Engineer: The target is CRISPR-associated endoribonuclease Cas2 from Verrucomicrobiae.

Target sequence: MLRLIAYDIAAPRRLARFAAVCQDFGVRVQKSLFECWLEQDAFDRLWDRLLAEMDGEEDSLIAYTLDQSAATKRRQAGTKAHLTDPVHLYVV

Starting nanobody: EVQLVESGGGLVQAGGSLRLSCAASGFTISDFVTTWYRQAPGKEREWVAAIGRTGYIRYADSVKGRFTISRDNSKNTVYLQMNSLKPEDTAVYYCNVKGWSEDYGLLYYWGQGTQVTVSS

The structures here are modelled, and binding is judged in silico from a model's scoring of the interface, not measured.

Engineer: The first variant pairs two swaps, V33T and G105Y, numbering straight along the chain. Val33, in CDR1, rests against the target's Asp48, Leu51 and Ala52. Gly105, in CDR3, has no steady target contact. What happens?

Analyst: Computed binding goes down, so the starting design remains the working design. The model doesn't settle on a trustworthy placement for either new side chain, so there are no new contacts to read. Threonine is close to valine in size but more polar, which may suit the spot beside Leu51 and Ala52 less well. Tyr105 is also far bulkier than glycine, and this pair can't separate the two effects.

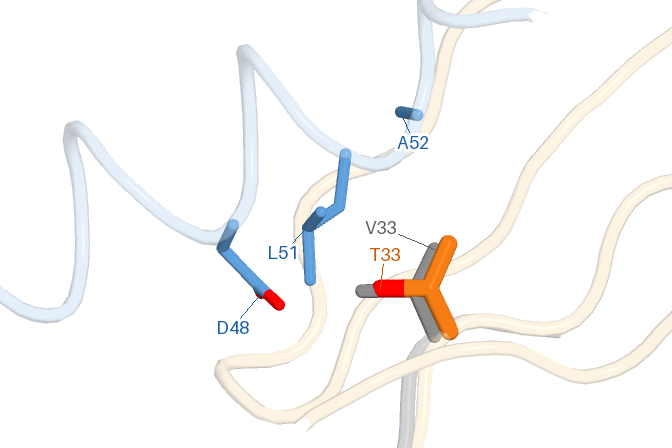
V33T up close, with the old side chain gray, the new one orange and the target's Asp48, Leu51 and Ala52 blue. Dashes in these pictures mark polar contacts in a single prediction; some don't hold up in repeat predictions, and the text doesn't count them.

Engineer: Next, G52E with K98F. Gly52, in CDR2, only grazes the target's Asp48. Lys98, in CDR3, uses its side chain to hydrogen-bond the backbone of the target's Leu51, and it also lies against Leu51 and Met54.

Analyst: Predicted affinity falls, and the working design stays as it was. Again the new contacts can't be read with confidence. Glu52 would bring a negative charge near Asp48, while Phe98 can't make lysine's side-chain hydrogen bond. Either could plausibly hurt, and the pair doesn't say which does.

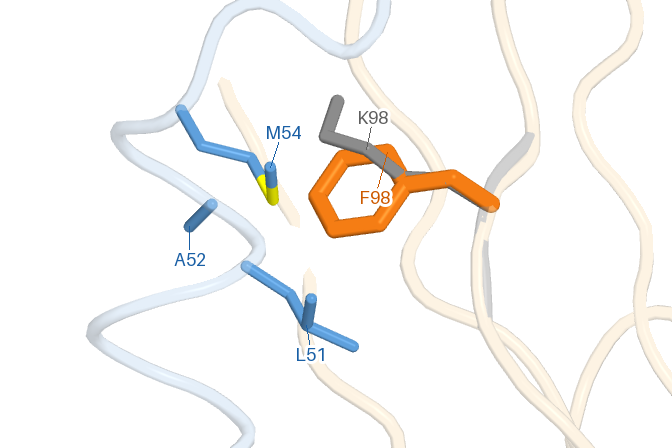
K98F laid onto the earlier design's pose, with the target's Leu51, Ala52 and Met54.

Engineer: Now a single swap, G99S, also in CDR3. Gly99 has only a marginal contact with the target's Leu51.

Analyst: This time computed binding goes up, and the variant becomes the working design. Ser99 itself touches Leu51 as lightly as glycine did. The differences lie elsewhere: the binder's Arg53 moves its salt bridge from the target's Asp44 to Asp48, the binder's Trp100 now lies against the target's Trp47, and the binder's Leu106 reaches Met54. Serine is less flexible than glycine, so it may steady the loop, but that is an inference; its own contact doesn't explain the gain.

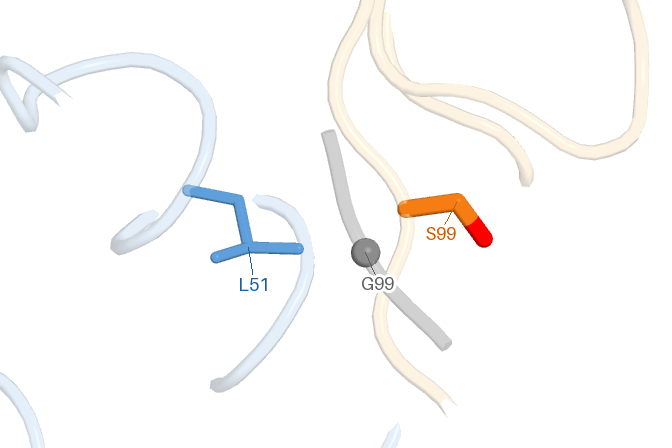
G99S up close, with the target's Leu51.

Engineer: On that new working design, T54L in CDR2. Thr54 sits against the target's Arg45 and Asp48, and it hydrogen-bonds Asp48 through both its backbone and its side chain.

Analyst: Predicted affinity rises again, and T54L is carried forward. Leu54 keeps the backbone hydrogen bond to Asp48, gives up the side-chain one, and lies against Asp44 and Arg45. A likely reason is that leucine's larger nonpolar surface covers more of the carbon portions of those side chains, enough to offset the lost hydrogen bond.

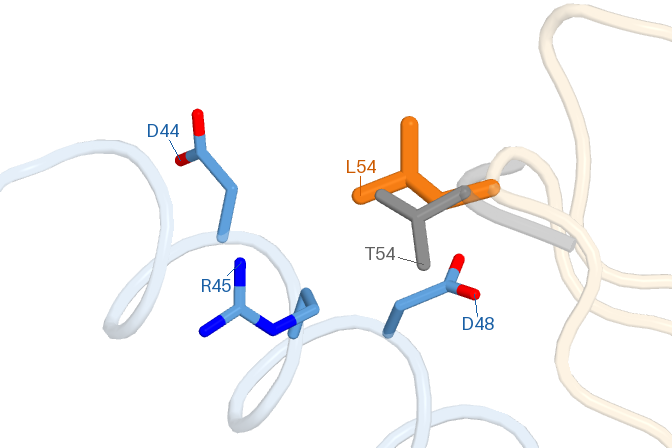
T54L up close, with the target's Asp44, Arg45 and Asp48.

Engineer: Then two CDR3 swaps together, E102Y and Y104T. Neither Glu102 nor Tyr104 has a steady contact with the target.

Analyst: Computed binding goes up once more, and both swaps enter the working design. Yet neither Tyr102 nor Thr104 touches the target steadily either. Elsewhere, the binder's Trp47 gains contact with the target's Glu53, and the binder's Arg53 now rests on Asp48 but loses its backbone hydrogen bond there. These small shifts don't explain the gain, and nothing here tells us which swap matters.

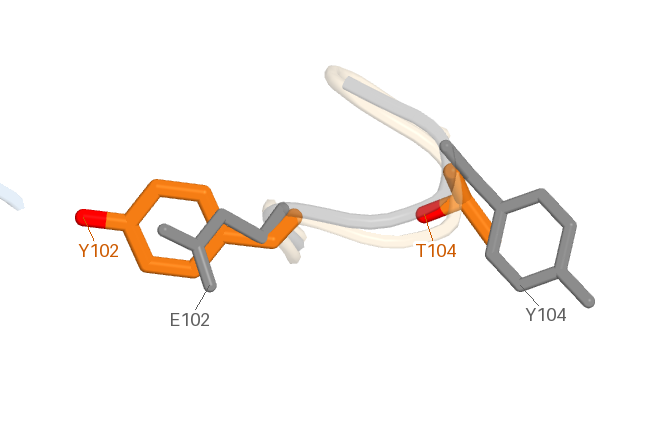
E102Y and Y104T up close, with no target residue near enough to be drawn.

Engineer: Next come Y56D and S99P. Tyr56, in CDR2, lies against the target's Arg49. Ser99 still just brushes Leu51.

Analyst: Predicted affinity falls sharply, and the working design is unchanged. The model gives no dependable placement for Asp56 or Pro99. Aspartate's charge might seem welcome near Arg49, but it is much smaller than tyrosine and has no aromatic ring. Proline also restricts the backbone, so the blame can't be divided.

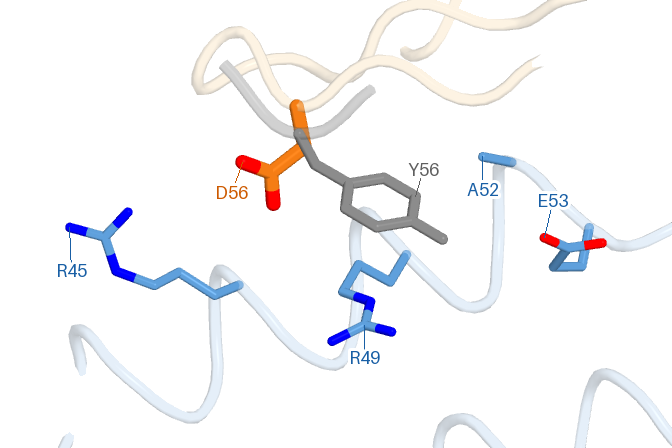
Y56D up close, with the target's Arg45, Arg49, Ala52 and Glu53.

Engineer: What about L54M with Y108F? Leu54 covers the target's Asp44 and Arg45, while Tyr108, in CDR3, lies against Gly56 and Glu57.

Analyst: Computed binding barely moves, so the working design stays. Met54 touches Asp44, Arg45 and also Asp48; Phe108 keeps tyrosine's contacts with Gly56 and Glu57. Both swaps preserve a sizeable, largely nonpolar side chain, which probably explains the small effect. Tyrosine's hydroxyl doesn't appear essential.

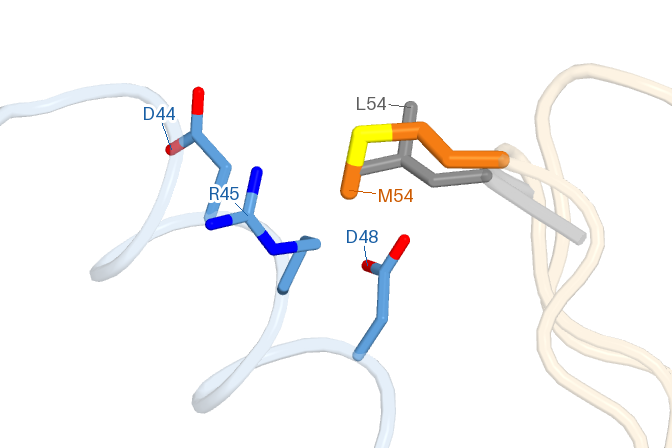
L54M up close, with the target's Asp44, Arg45 and Asp48.

Engineer: K98L tests Lys98 alone. In the working design its side chain hydrogen-bonds the backbone of the target's Leu51 and Met54, and it also rests on Met54.

Analyst: Computed binding goes down, and lysine stays. Leu98 still lies against Met54 but can't hydrogen-bond. Several other contacts rearrange: the binder's Arg53 and Leu54 gain backbone hydrogen bonds to Asp48, while Val33 loses touch with that residue. The likeliest cost is the loss of lysine's polar reach to the target backbone.

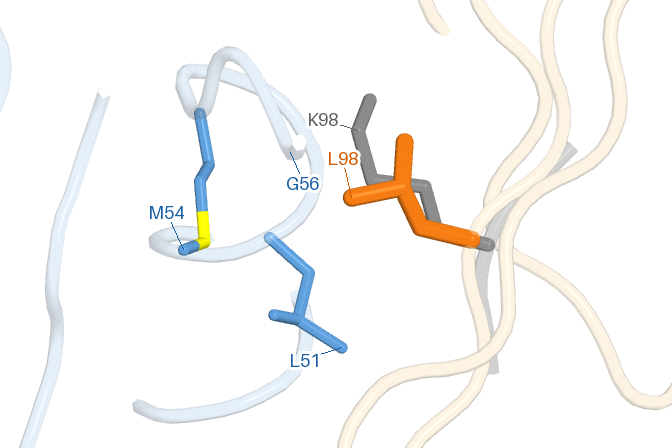
K98L up close, with the target's Leu51, Met54 and Gly56.

Engineer: And K98S, replacing the same lysine with something small and polar?

Analyst: The drop in predicted affinity is large, and the working design holds. Ser98 has just a faint contact with Leu51, with neither the hydrogen bonds nor the contact with Met54. A new side-chain hydrogen bond from the binder's Tyr108 to the backbone of Gly56 doesn't make up for it. Serine can hydrogen-bond in principle, so its short length is the probable problem.

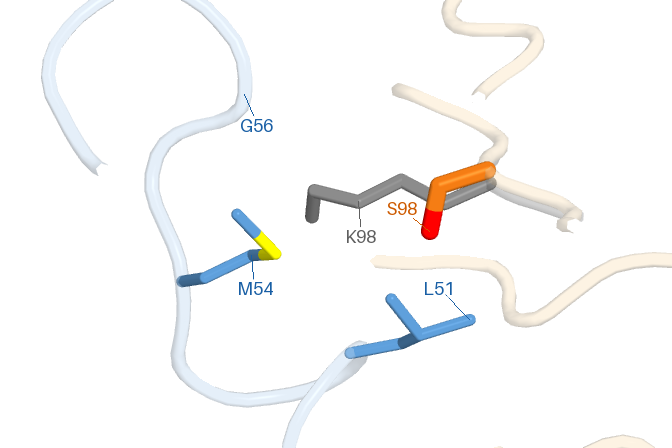
K98S up close, with the target's Leu51, Met54 and Gly56.

Engineer: Back to CDR2 with Y56E on its own. Tyr56 is the residue lying against the target's Arg49.

Analyst: Predicted affinity falls, so tyrosine remains. Glu56 ends up near the target's Asp48, like charge beside like charge. Nearby, Leu54 loses its contacts with Asp44 and Arg45, and the binder's Arg58 shifts toward Arg49, another pairing of like charges. Repulsion from Asp48, together with the lost aromatic surface, is a reasonable explanation.

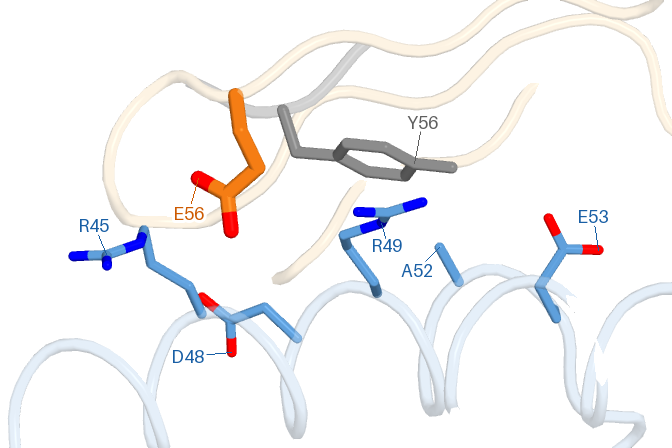
Y56E up close, with the target's Arg45, Asp48, Arg49, Ala52 and Glu53.

Engineer: Now V33Y in CDR1. Val33 touches the target's Asp48 and Ala52.

Analyst: Computed binding goes down steeply; the working design keeps valine. No reliable placement emerges for Tyr33, so its contacts can't be described. Tyrosine is much larger than valine, and the likely trouble is a lack of room.

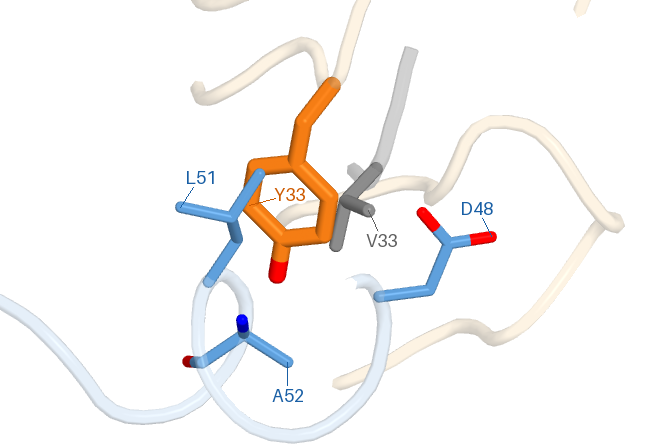
V33Y up close, with the target's Asp48, Leu51 and Ala52.

Engineer: L106T is next, in CDR3. Leu106 rests on the target's Gly56.

Analyst: Another large fall in predicted affinity, and the swap is not kept. Thr106 has no steady target contact. Lys98 also loses its hydrogen bond to Met54's backbone, and Tyr108 its contact with Glu57. New contacts do appear, including a side-chain hydrogen bond from the binder's Tyr37 to Met54's backbone, but they don't compensate. Threonine is smaller and more polar, so lost nonpolar contact is the simplest reading.

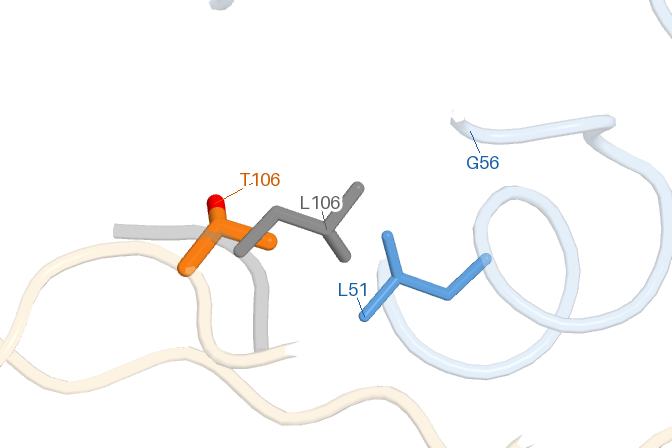
L106T up close, with the target's Leu51 and Gly56.

Engineer: Then L54I together with R58M. Leu54 lies against the target's Asp44 and Arg45. Arg58, also in CDR2, forms a salt bridge with Glu53 while resting on Arg17, a residue of like charge.

Analyst: Computed binding goes down by a wide margin, leaving the working design in place. Ile54 keeps only Arg45, and Met58 rests on Arg49 instead. Methionine carries no charge, so the salt bridge to Glu53 is gone. That is a plausible main cost, though the pair doesn't prove it.

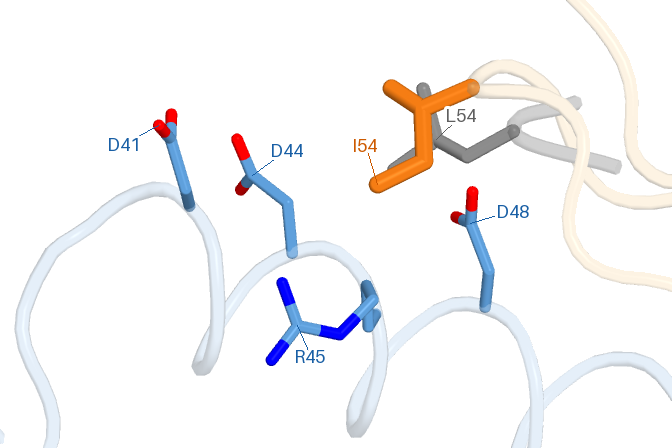
L54I up close, with the target's Asp41, Asp44, Arg45 and Asp48.

Engineer: Y108G strips position 108 down to glycine. Tyr108 touches the target's Gly56 and Glu57.

Analyst: Predicted affinity holds about level, so the working design doesn't change. Gly108 makes no steady contact, while the binder's Arg53 gains a backbone hydrogen bond to Asp48. Tyrosine's contacts here seem to contribute little by this prediction.

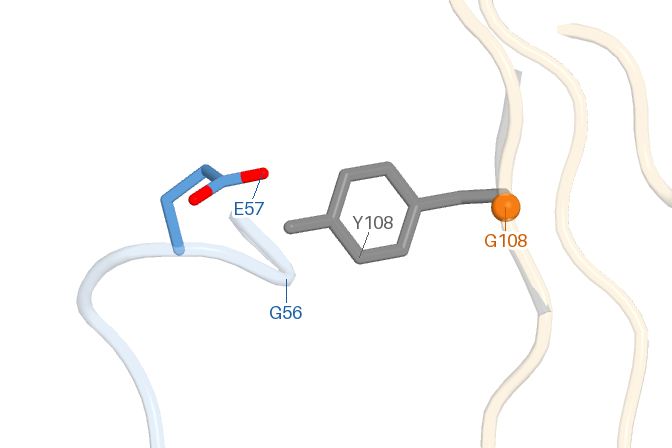
Y108G up close, with the target's Gly56 and Glu57.

Engineer: W100R, in CDR3. Trp100 lies against the target's own Trp47.

Analyst: Computed binding goes down a long way, and tryptophan stays. Arg100 still touches Trp47 and adds a salt bridge with the target's Asp44, yet the variant loses. The binder's Trp47 and Arg53 also give up contacts, with Glu53 and Asp48 respectively. Probably the broad aromatic surface against Trp47 is worth more than the new charge pair.

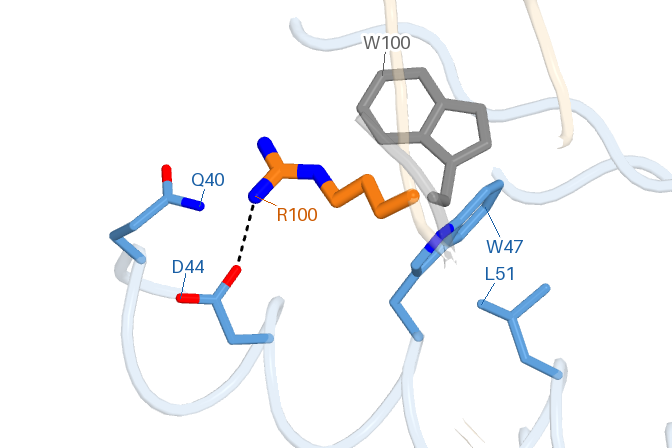
W100R up close, with the target's Gln40, Asp44, Trp47 and Leu51.

Engineer: Finally, L54T with Y108N. Leu54 covers Asp44 and Arg45, and Tyr108 touches Gly56 and Glu57.

Analyst: No real change in computed binding, and the working design stands. Thr54 has no steady contact; Asn108 hydrogen-bonds Glu57, as does the binder's Trp110. Those new polar contacts may offset what is lost, but the pair can't show it. It does caution against treating leucine at 54 as indispensable.

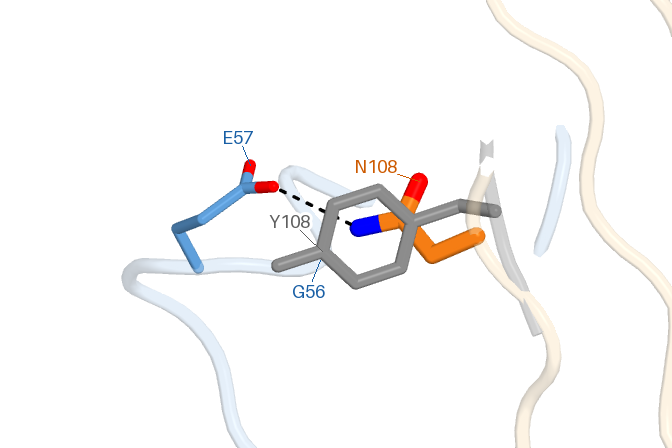
Y108N up close, with the target's Gly56 and Glu57.

Engineer: So which design comes out best overall?

Analyst: The one carrying G99S, T54L, E102Y and Y104T. Its predicted affinity is far above the starting design's, though the modelled interface is only moderately confident.

Final design: EVQLVESGGGLVQAGGSLRLSCAASGFTISDFVTTWYRQAPGKEREWVAAIGRLGYIRYADSVKGRFTISRDNSKNTVYLQMNSLKPEDTAVYYCNVKSWSYDTGLLYYWGQGTQVTVSS

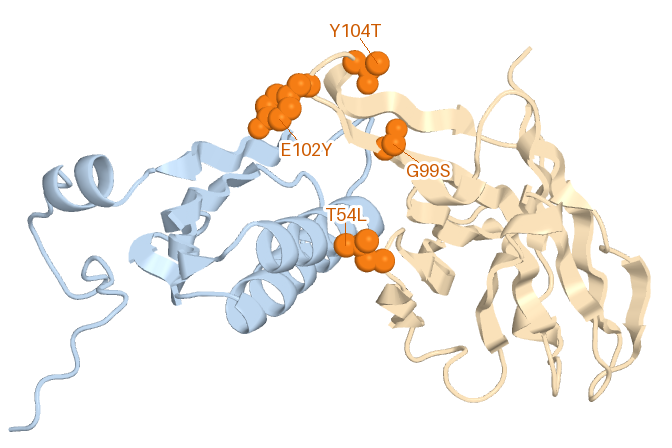
The whole final complex, with the target pale blue, the binder pale orange and the side chains that differ from the start shown as orange spheres.

Engineer: What does this target want from a binder, then?

Analyst: The predictions favor a nonpolar core with well-placed charges around it. At 33, keep a small nonpolar side chain: tyrosine fails alone, and threonine fails alongside another swap. At 100, a broad aromatic suits the target's Trp47, and at 106, leucine suits the area around Gly56 better than threonine.

Position 98 wants length and a polar end together. Leucine lacks the hydrogen bonds, serine lacks the reach, and both lose. At 56, favor tyrosine over acidic residues, which face Asp48 nearby. Arg58 looks worth keeping for its salt bridge with Glu53, though its only test came with L54I.

Other positions are more tolerant. Leucine at 54 helps when introduced, but methionine and threonine hold level later, each alongside a change at 108. Position 108 itself accepts even glycine. Serine at 99 is favored over glycine, and the 102 and 104 pair helps, for reasons the contacts don't reveal.